Q: The target is a DUF2075 domain-containing protein from unclassified Collinsella: MPRYQFGIVDRFEDFCSLQQTKEEEVGLSRMMAGFAWKWETKNNKDAFDIVIEGIPKRWNSTQKDWVNSANAVNEVGCIHTVQGYDLNYGFVILGPDIYYDSNKDAVNVNRANFKDAVAKKKASDDDLQKIIVNAYYVLMTRGMLGTYLYVCDPALKEYLSRYIPAI

The starting binder is a nanobody: QVQLVESGGGLVQAGGSLRLSCAASGFTSDQTLTAWFRRAPGKEREFVAAIFSDTGRAFYTDSVKGRFTISRDHAKNTVSLQMNSLRPEDTAVYYCATLEFYSLKPYWGQGTRVTVSA

Predicted complex (target, then binder):
Amino acid sequence: MPRYQFGIVDRFEDFCSLQQTKEEEVGLSRMMAGFAWKWETKNNKDAFDIVIEGIPKRWNSTQKDWVNSANAVNEVGCIHTVQGYDLNYGFVILGPDIYYDSNKDAVNVNRANFKDAVAKKKASDDDLQKIIVNAYYVLMTRGMLGTYLYVCDPALKEYLSRYIPAI
Amino acid sequence: QVQLVESGGGLVQAGGSLRLSCAASGFTSDQTLTAWFRRAPGKEREFVAAIFSDTGRAFYTDSVKGRFTISRDHAKNTVSLQMNSLRPEDTAVYYCATLEFYSLKPYWGQGTRVTVSA
Repeated sequence: MPRYQFGIVDRFEDFCSLQQTKEEEVGLSRMMAGFAWKWETKNNKDAFDIVIEGIPKRWNSTQKDWVNSANAVNEVGCIHTVQGYDLNYGFVILGPDIYYDSNKDAVNVNRANFKDAVAKKKASDDDLQKIIVNAYYVLMTRGMLGTYLYVCDPALKEYLSRYIPAI
Repeated sequence: QVQLVESGGGLVQAGGSLRLSCAASGFTSDQTLTAWFRRAPGKEREFVAAIFSDTGRAFYTDSVKGRFTISRDHAKNTVSLQMNSLRPEDTAVYYCATLEFYSLKPYWGQGTRVTVSA
């Protein structure tokens, strides 16, 4: 019986390869992210929404039952498309909306990099931090067999690596 | 004020068992990750096991797989590490650490010593 897995993957290429391996092994291996990139493919199906280390990704192409959709393994879900679902493995991208601020010795959020305009307009700075951090926590707890993280901000990666093992 | 207090360390013969406890107070959220680390003499501190407080999901380093079990008692705000089939190489100071996700601020205990004699 596999034990629950939790760790940080340093390179995005390795993160993507591991996701495919877990999909081949057991299925329901899904990549997810916070709202740190504009949804360009809402209006242009040939575009990409997310580029990390030269590797392009797209947001969910469907909203209803995305986790079970045909192309889900190749797409990135948000909290709204994965909330309430049990996955075998969660692959969570901590985007540029969240970072480690060494001057404050604290994790903080970057309002300019948060791309949900409706939520951003309504939220105070304190409310926005709670929204972003809570969303990431929900994403990190969707995988029943494990969760793997890719951390965009290098300072945040270093900080979390003190408490979360590297893979 | 957040505090972590470890207990349960001691001297035990190889093959024996110990149960470590980490008593937590002052947290405002159950969205926490609590981990045990250990540092053997002359070595760097290494990850042992961790548990998410609200889901109870736990994960382990390979060298303790099948021998150690981490668990949480919500009523007592305690995280425990049951250590079975102990080996001399498990000798170390064991540290409890908690990351609170609301603040992403780490807290550490002062450690409890485990010595496993041959």

Where do they meet?

A: The site is largely hydrophobic, with target Tyr137, Met140, Tyr159 and Tyr163 on helices, Phe6 and Val107 on strands, and Tyr4 and Pro165 in loops. Numbering runs sequentially along each chain, without an antibody scheme. All structures and binding changes here are computed, not measured.

Q: What does p.Phe52Ile do in the binder's CDR2?

A: It is predicted to weaken binding. Phe52 rests against target Phe6 and Tyr137, and the mutant cannot be placed reliably. Isoleucine probably lacks the flat face that suits those rings.

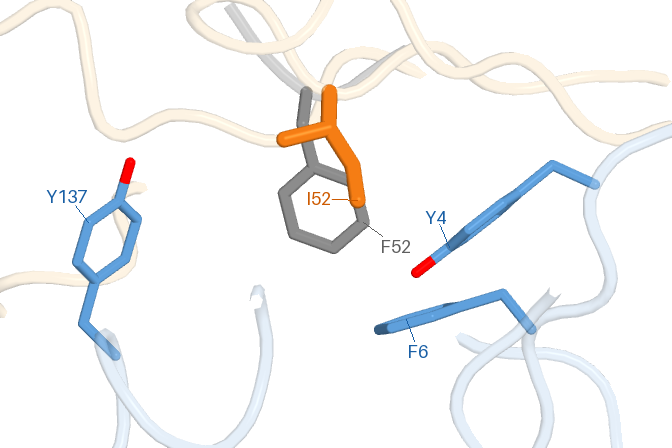
Binder p.Phe52Ile, with the old side chain gray, the new one orange, and target Tyr4, Phe6 and Tyr137 blue. Each close-up shows one of several predicted models, with close polar atoms joined by dashes; some don't hold up in repeat predictions, and the text doesn't count them.

Q: And p.Phe59Leu, also in CDR2?

A: Predicted binding is far weaker. Phe59 nestles among target Tyr4, Phe6 and Pro165, while leucine leaves the complex uncertain. Hydrophobicity alone seems insufficient here.

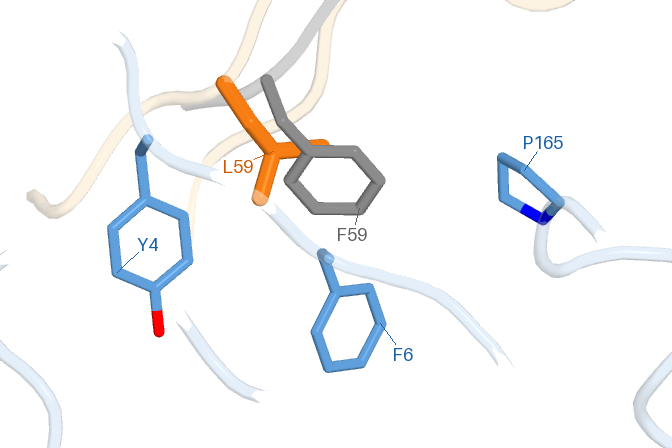
Binder p.Phe59Leu beside target Tyr4, Phe6 and Pro165.

Q: What about p.Leu99Arg in CDR3?

A: It is expected to reduce affinity sharply. Leu99 only grazes target Tyr159 and Leu160. No dependable arrangement emerges for arginine, whose bulk and charge may fit these nonpolar surroundings poorly.

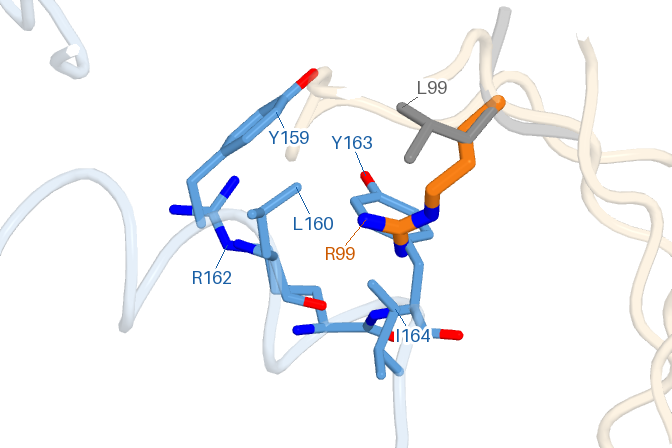
Binder p.Leu99Arg overlaid on the earlier pose, near target Tyr159, Leu160 and Tyr163.

Q: How does p.Leu104Val fare in that loop?

A: It underperforms badly in silico. Leu104 touches target Val107, and its backbone hydrogen-bonds to target Tyr159. The mutant's placement is uncertain, but shorter, beta-branched valine might lose reach or disturb that backbone.

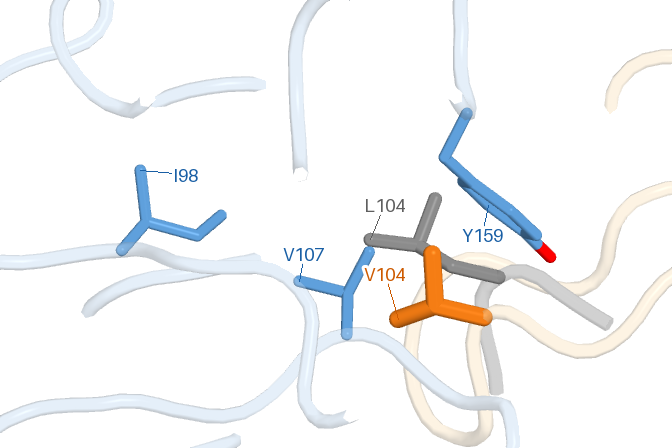
Binder p.Leu104Val with target Ile98, Val107 and Tyr159.

Q: What happens with p.Asp54Ser in CDR2?

A: Predicted binding is about unchanged, so the start remains the running best. Serine, like aspartate, lies against target Tyr137 and hydrogen-bonds to it, suggesting that the negative charge is dispensable.

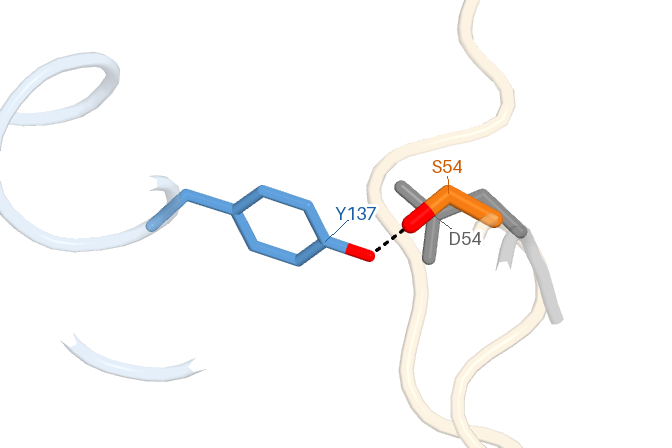
Binder p.Asp54Ser beside target Tyr137.

Q: And p.Phe59Glu?

A: This replacement is predicted to impair binding severely, and it yields no trustworthy complex. A carboxylate is probably a poor substitute for a ring among target Tyr4, Phe6 and Pro165, since burying charge is costly.

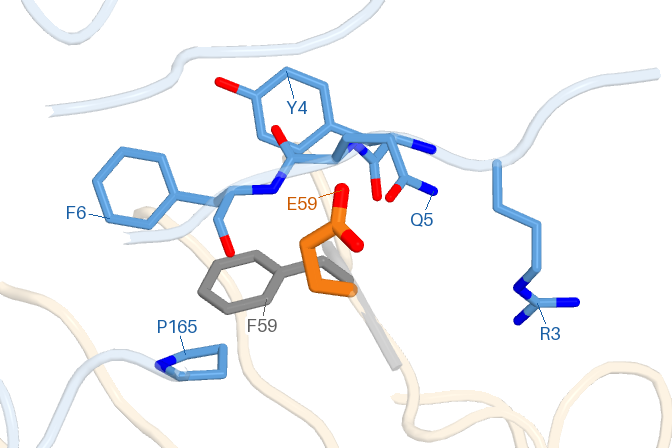
Binder p.Phe59Glu overlaid on the earlier pose, near target Tyr4, Phe6 and Pro165.

Q: What does p.Phe101Thr do in CDR3?

A: The mutant is predicted to bind more weakly. Phe101 covers target Tyr137 and Met140. Threonine's contacts are unresolved, but it offers much less nonpolar surface for that helix.

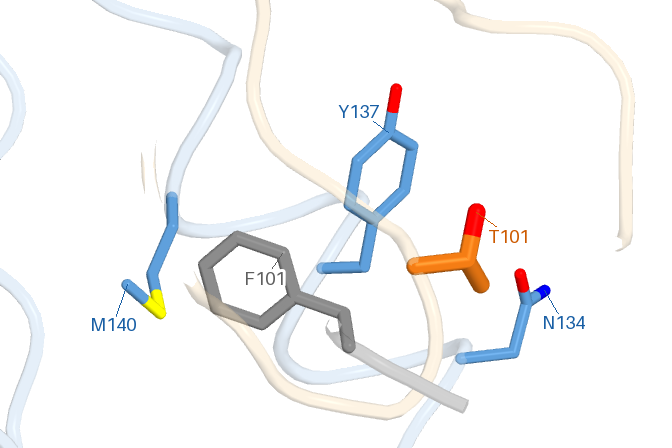
Binder p.Phe101Thr with target Asn134, Tyr137 and Met140.

Q: How about p.Ala58Tyr in CDR2?

A: It underperforms in silico. Alanine just brushes target Tyr4, whereas tyrosine reaches target Met1. Meanwhile, binder Gln31 loses its hydrogen bond to target Asn134, and binder Tyr60 leaves target Arg3. The added bulk may shift how the nanobody sits.

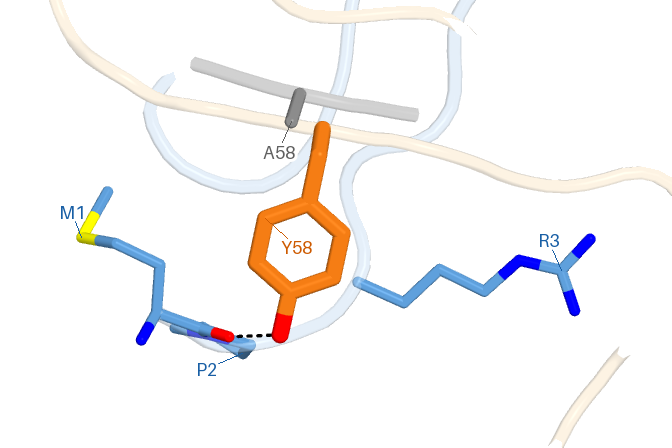
Binder p.Ala58Tyr beside target Met1, Pro2 and Arg3.

Q: And p.Leu99Val?

A: A large loss of affinity is expected, with no reliable geometry. Leucine's faint contacts with target Tyr159 and Leu160 do not explain this. Since arginine also fares poorly, leucine's particular shape may support CDR3.

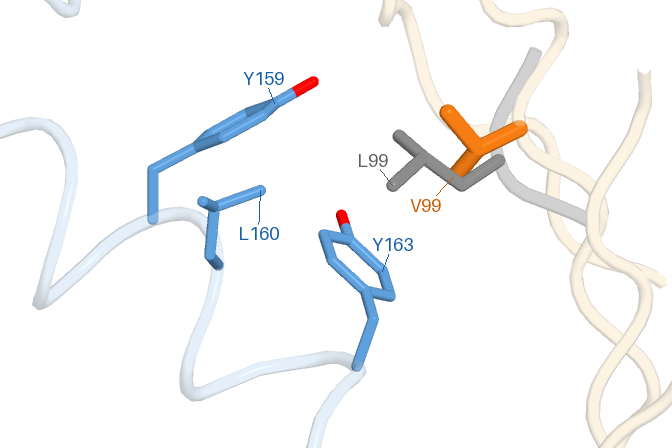
Binder p.Leu99Val with target Tyr159, Leu160 and Tyr163.

Q: What comes of p.Arg57Ile in CDR2?

A: It roughly matches the running best in silico and is not kept. Arginine contacts target Tyr4 and Met144 and hydrogen-bonds to the target backbone at Thr141 and Gly143. Isoleucine simply leans on target Tyr4 and Thr141, while binder Tyr102 gains a hydrogen bond to target Lys130. Gains and losses may cancel.

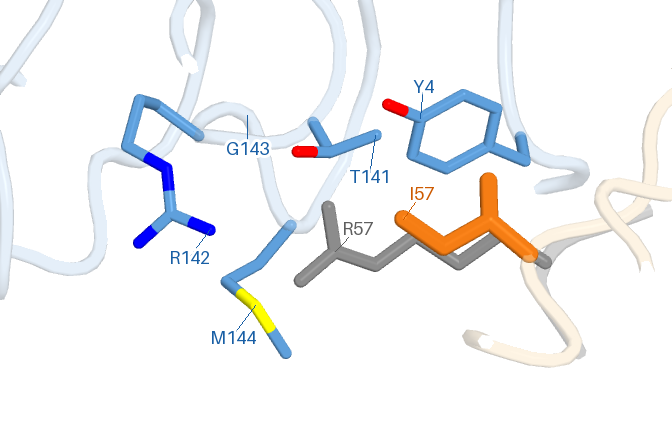
Binder p.Arg57Ile near target Tyr4, Thr141, Gly143 and Met144.

Q: What about p.Phe59Ser?

A: It is predicted to bind far more weakly, without a settled position on the target. Small, polar serine presumably cannot fill the space beside target Tyr4, Phe6 and Pro165. Together with leucine and glutamate, it points to a need for the ring.

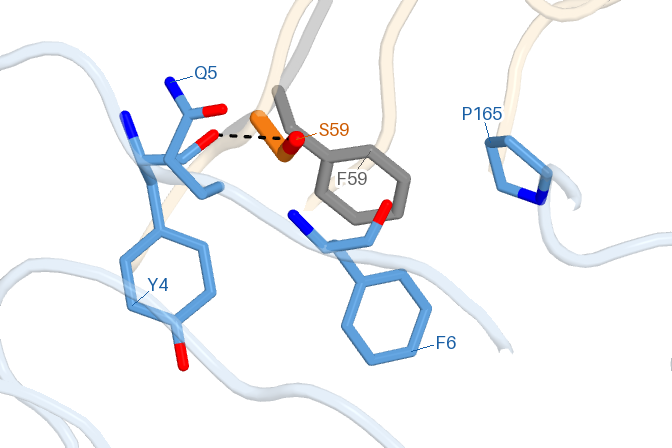
Binder p.Phe59Ser with target Tyr4, Phe6 and Pro165.

Q: And p.Thr55Glu in CDR2?

A: This is expected to reduce affinity. Thr55 sits against target Thr141. Glutamate may be too long or too charged for that spot, though its contacts cannot be assigned.

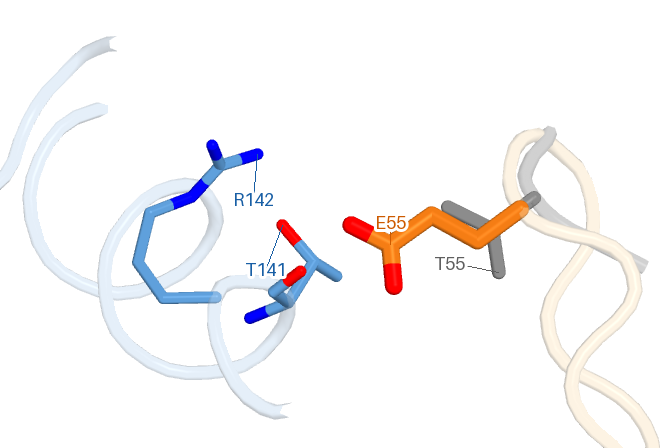
Binder p.Thr55Glu overlaid on the earlier pose, near target Thr141 and Arg142.

Q: How does p.Gln31Arg fare in CDR1?

A: It is predicted to improve binding and becomes the running best. Arginine keeps glutamine's hydrogen bond to target Asn134 and its contact with target Tyr137, although binder Phe52 loses touch with that tyrosine. The contacts do not explain the gain, but arginine's flat, charged tip may suit the neighboring ring.

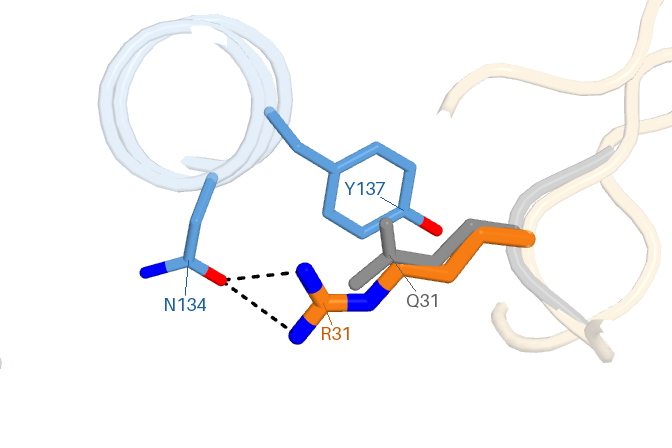
Binder p.Gln31Arg beside target Asn134 and Tyr137.

Q: On that background, what does p.Phe52Tyr do?

A: It is predicted to weaken binding greatly. In the running best, Phe52 rests on target Phe6, but the mutant has no convincing fit. The added hydroxyl may crowd the site or lack a partner. With isoleucine also disfavored, a plain ring seems preferred.

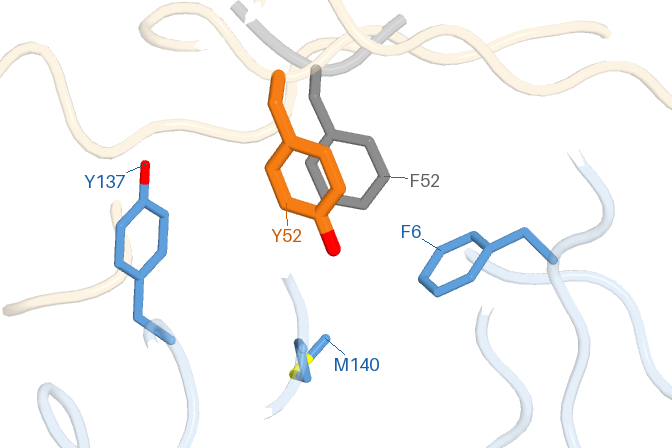
Binder p.Phe52Tyr with target Phe6, Tyr137 and Met140.

Q: And p.Arg31Leu?

A: In silico, it underperforms the running best by a wide margin, and its placement is doubtful. Leucine's side chain cannot hydrogen-bond to target Asn134 as glutamine and arginine do, which suggests that this polar link matters.

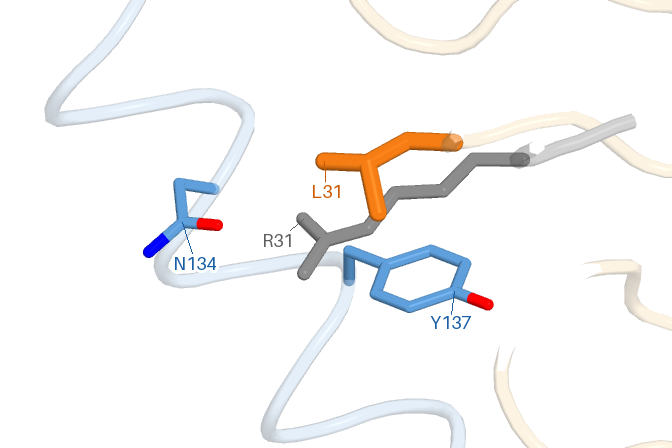
Binder p.Arg31Leu near target Asn134 and Tyr137.

Q: What happens with p.Arg57Asn?

A: The mutant is predicted to bind more tightly, so Asn57 joins Arg31 in the running best. Asparagine stays against target Tyr4 but gives up the hydrogen bonds to the target backbone at Thr141 and Gly143. Binder Phe52 regains target Tyr137. A compact polar residue may let CDR2 settle better, although isoleucine's neutral result comes from a different background.

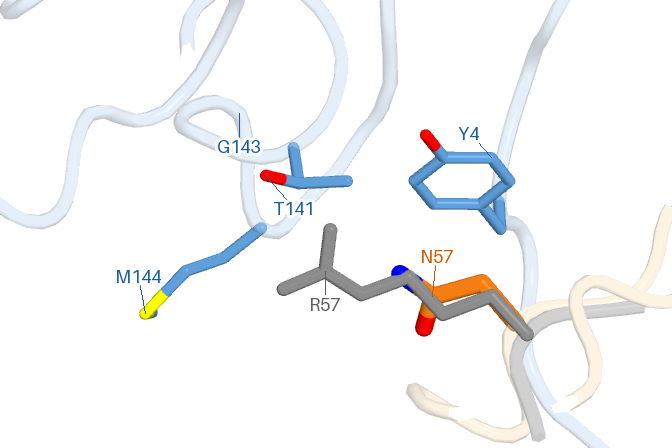
Binder p.Arg57Asn with target Tyr4, Thr141, Gly143 and Met144.

Q: What about p.Tyr102Pro in CDR3?

A: This replacement is expected to enhance affinity and is kept. Tyr102 touches target Lys130 and hydrogen-bonds to target Asp126 and, through its own backbone, to target Gln129. Proline drops both bonds and lies against target Lys130 and Val133. Its nonpolar ring may fit the helix better while stiffening the loop.

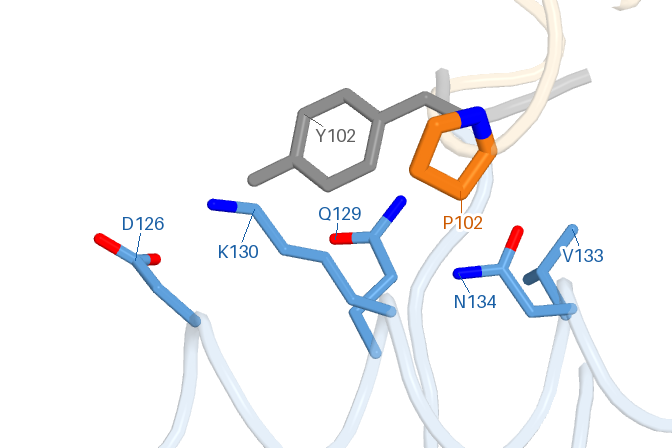
Binder p.Tyr102Pro beside target Asp126, Gln129, Lys130 and Val133.

Q: Which design is best overall?

A: The one carrying p.Gln31Arg, p.Arg57Asn and p.Tyr102Pro. Its interface is confidently modelled, and it far outperforms the start in silico: QVQLVESGGGLVQAGGSLRLSCAASGFTSDRTLTAWFRRAPGKEREFVAAIFSDTGNAFYTDSVKGRFTISRDHAKNTVSLQMNSLRPEDTAVYYCATLEFPSLKPYWGQGTRVTVSA

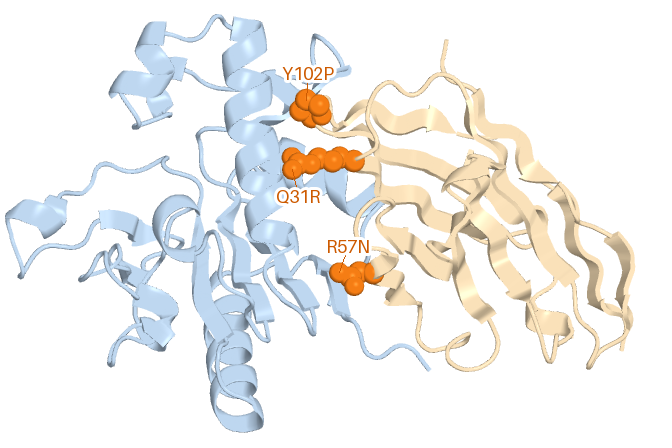
The whole final complex, with the target pale blue, the binder pale orange, and side chains that differ from the start as orange spheres.

Q: What does this target want from a binder?

A: The predictions favor closely fitted hydrophobic side chains: binder Phe52 against target Phe6 and Tyr137, binder Phe59 among target Tyr4, Phe6 and Pro165, and binder Phe101 over target Tyr137 and Met140. They also favor binder Leu99 and Leu104, which in the best design meet target Tyr163 and Val107, respectively. Binder Phe37, Phe47, Pro106 and Trp108 add contacts, but no mutant tests them.

Around that core, the predictions prefer a binder with hydrogen-bonding arginine at 31, asparagine at 57 and proline at 102, and accept aspartate or serine at 54. They argue against removing the three central rings, adding a hydroxyl at 52, shortening either leucine, or placing leucine at 31, glutamate at 55, tyrosine at 58 or arginine at 99. Hydrogen bonds appear to differ in value: the one to target Asn134 seems worth keeping, while those from binder positions 57 and 102 can be given up.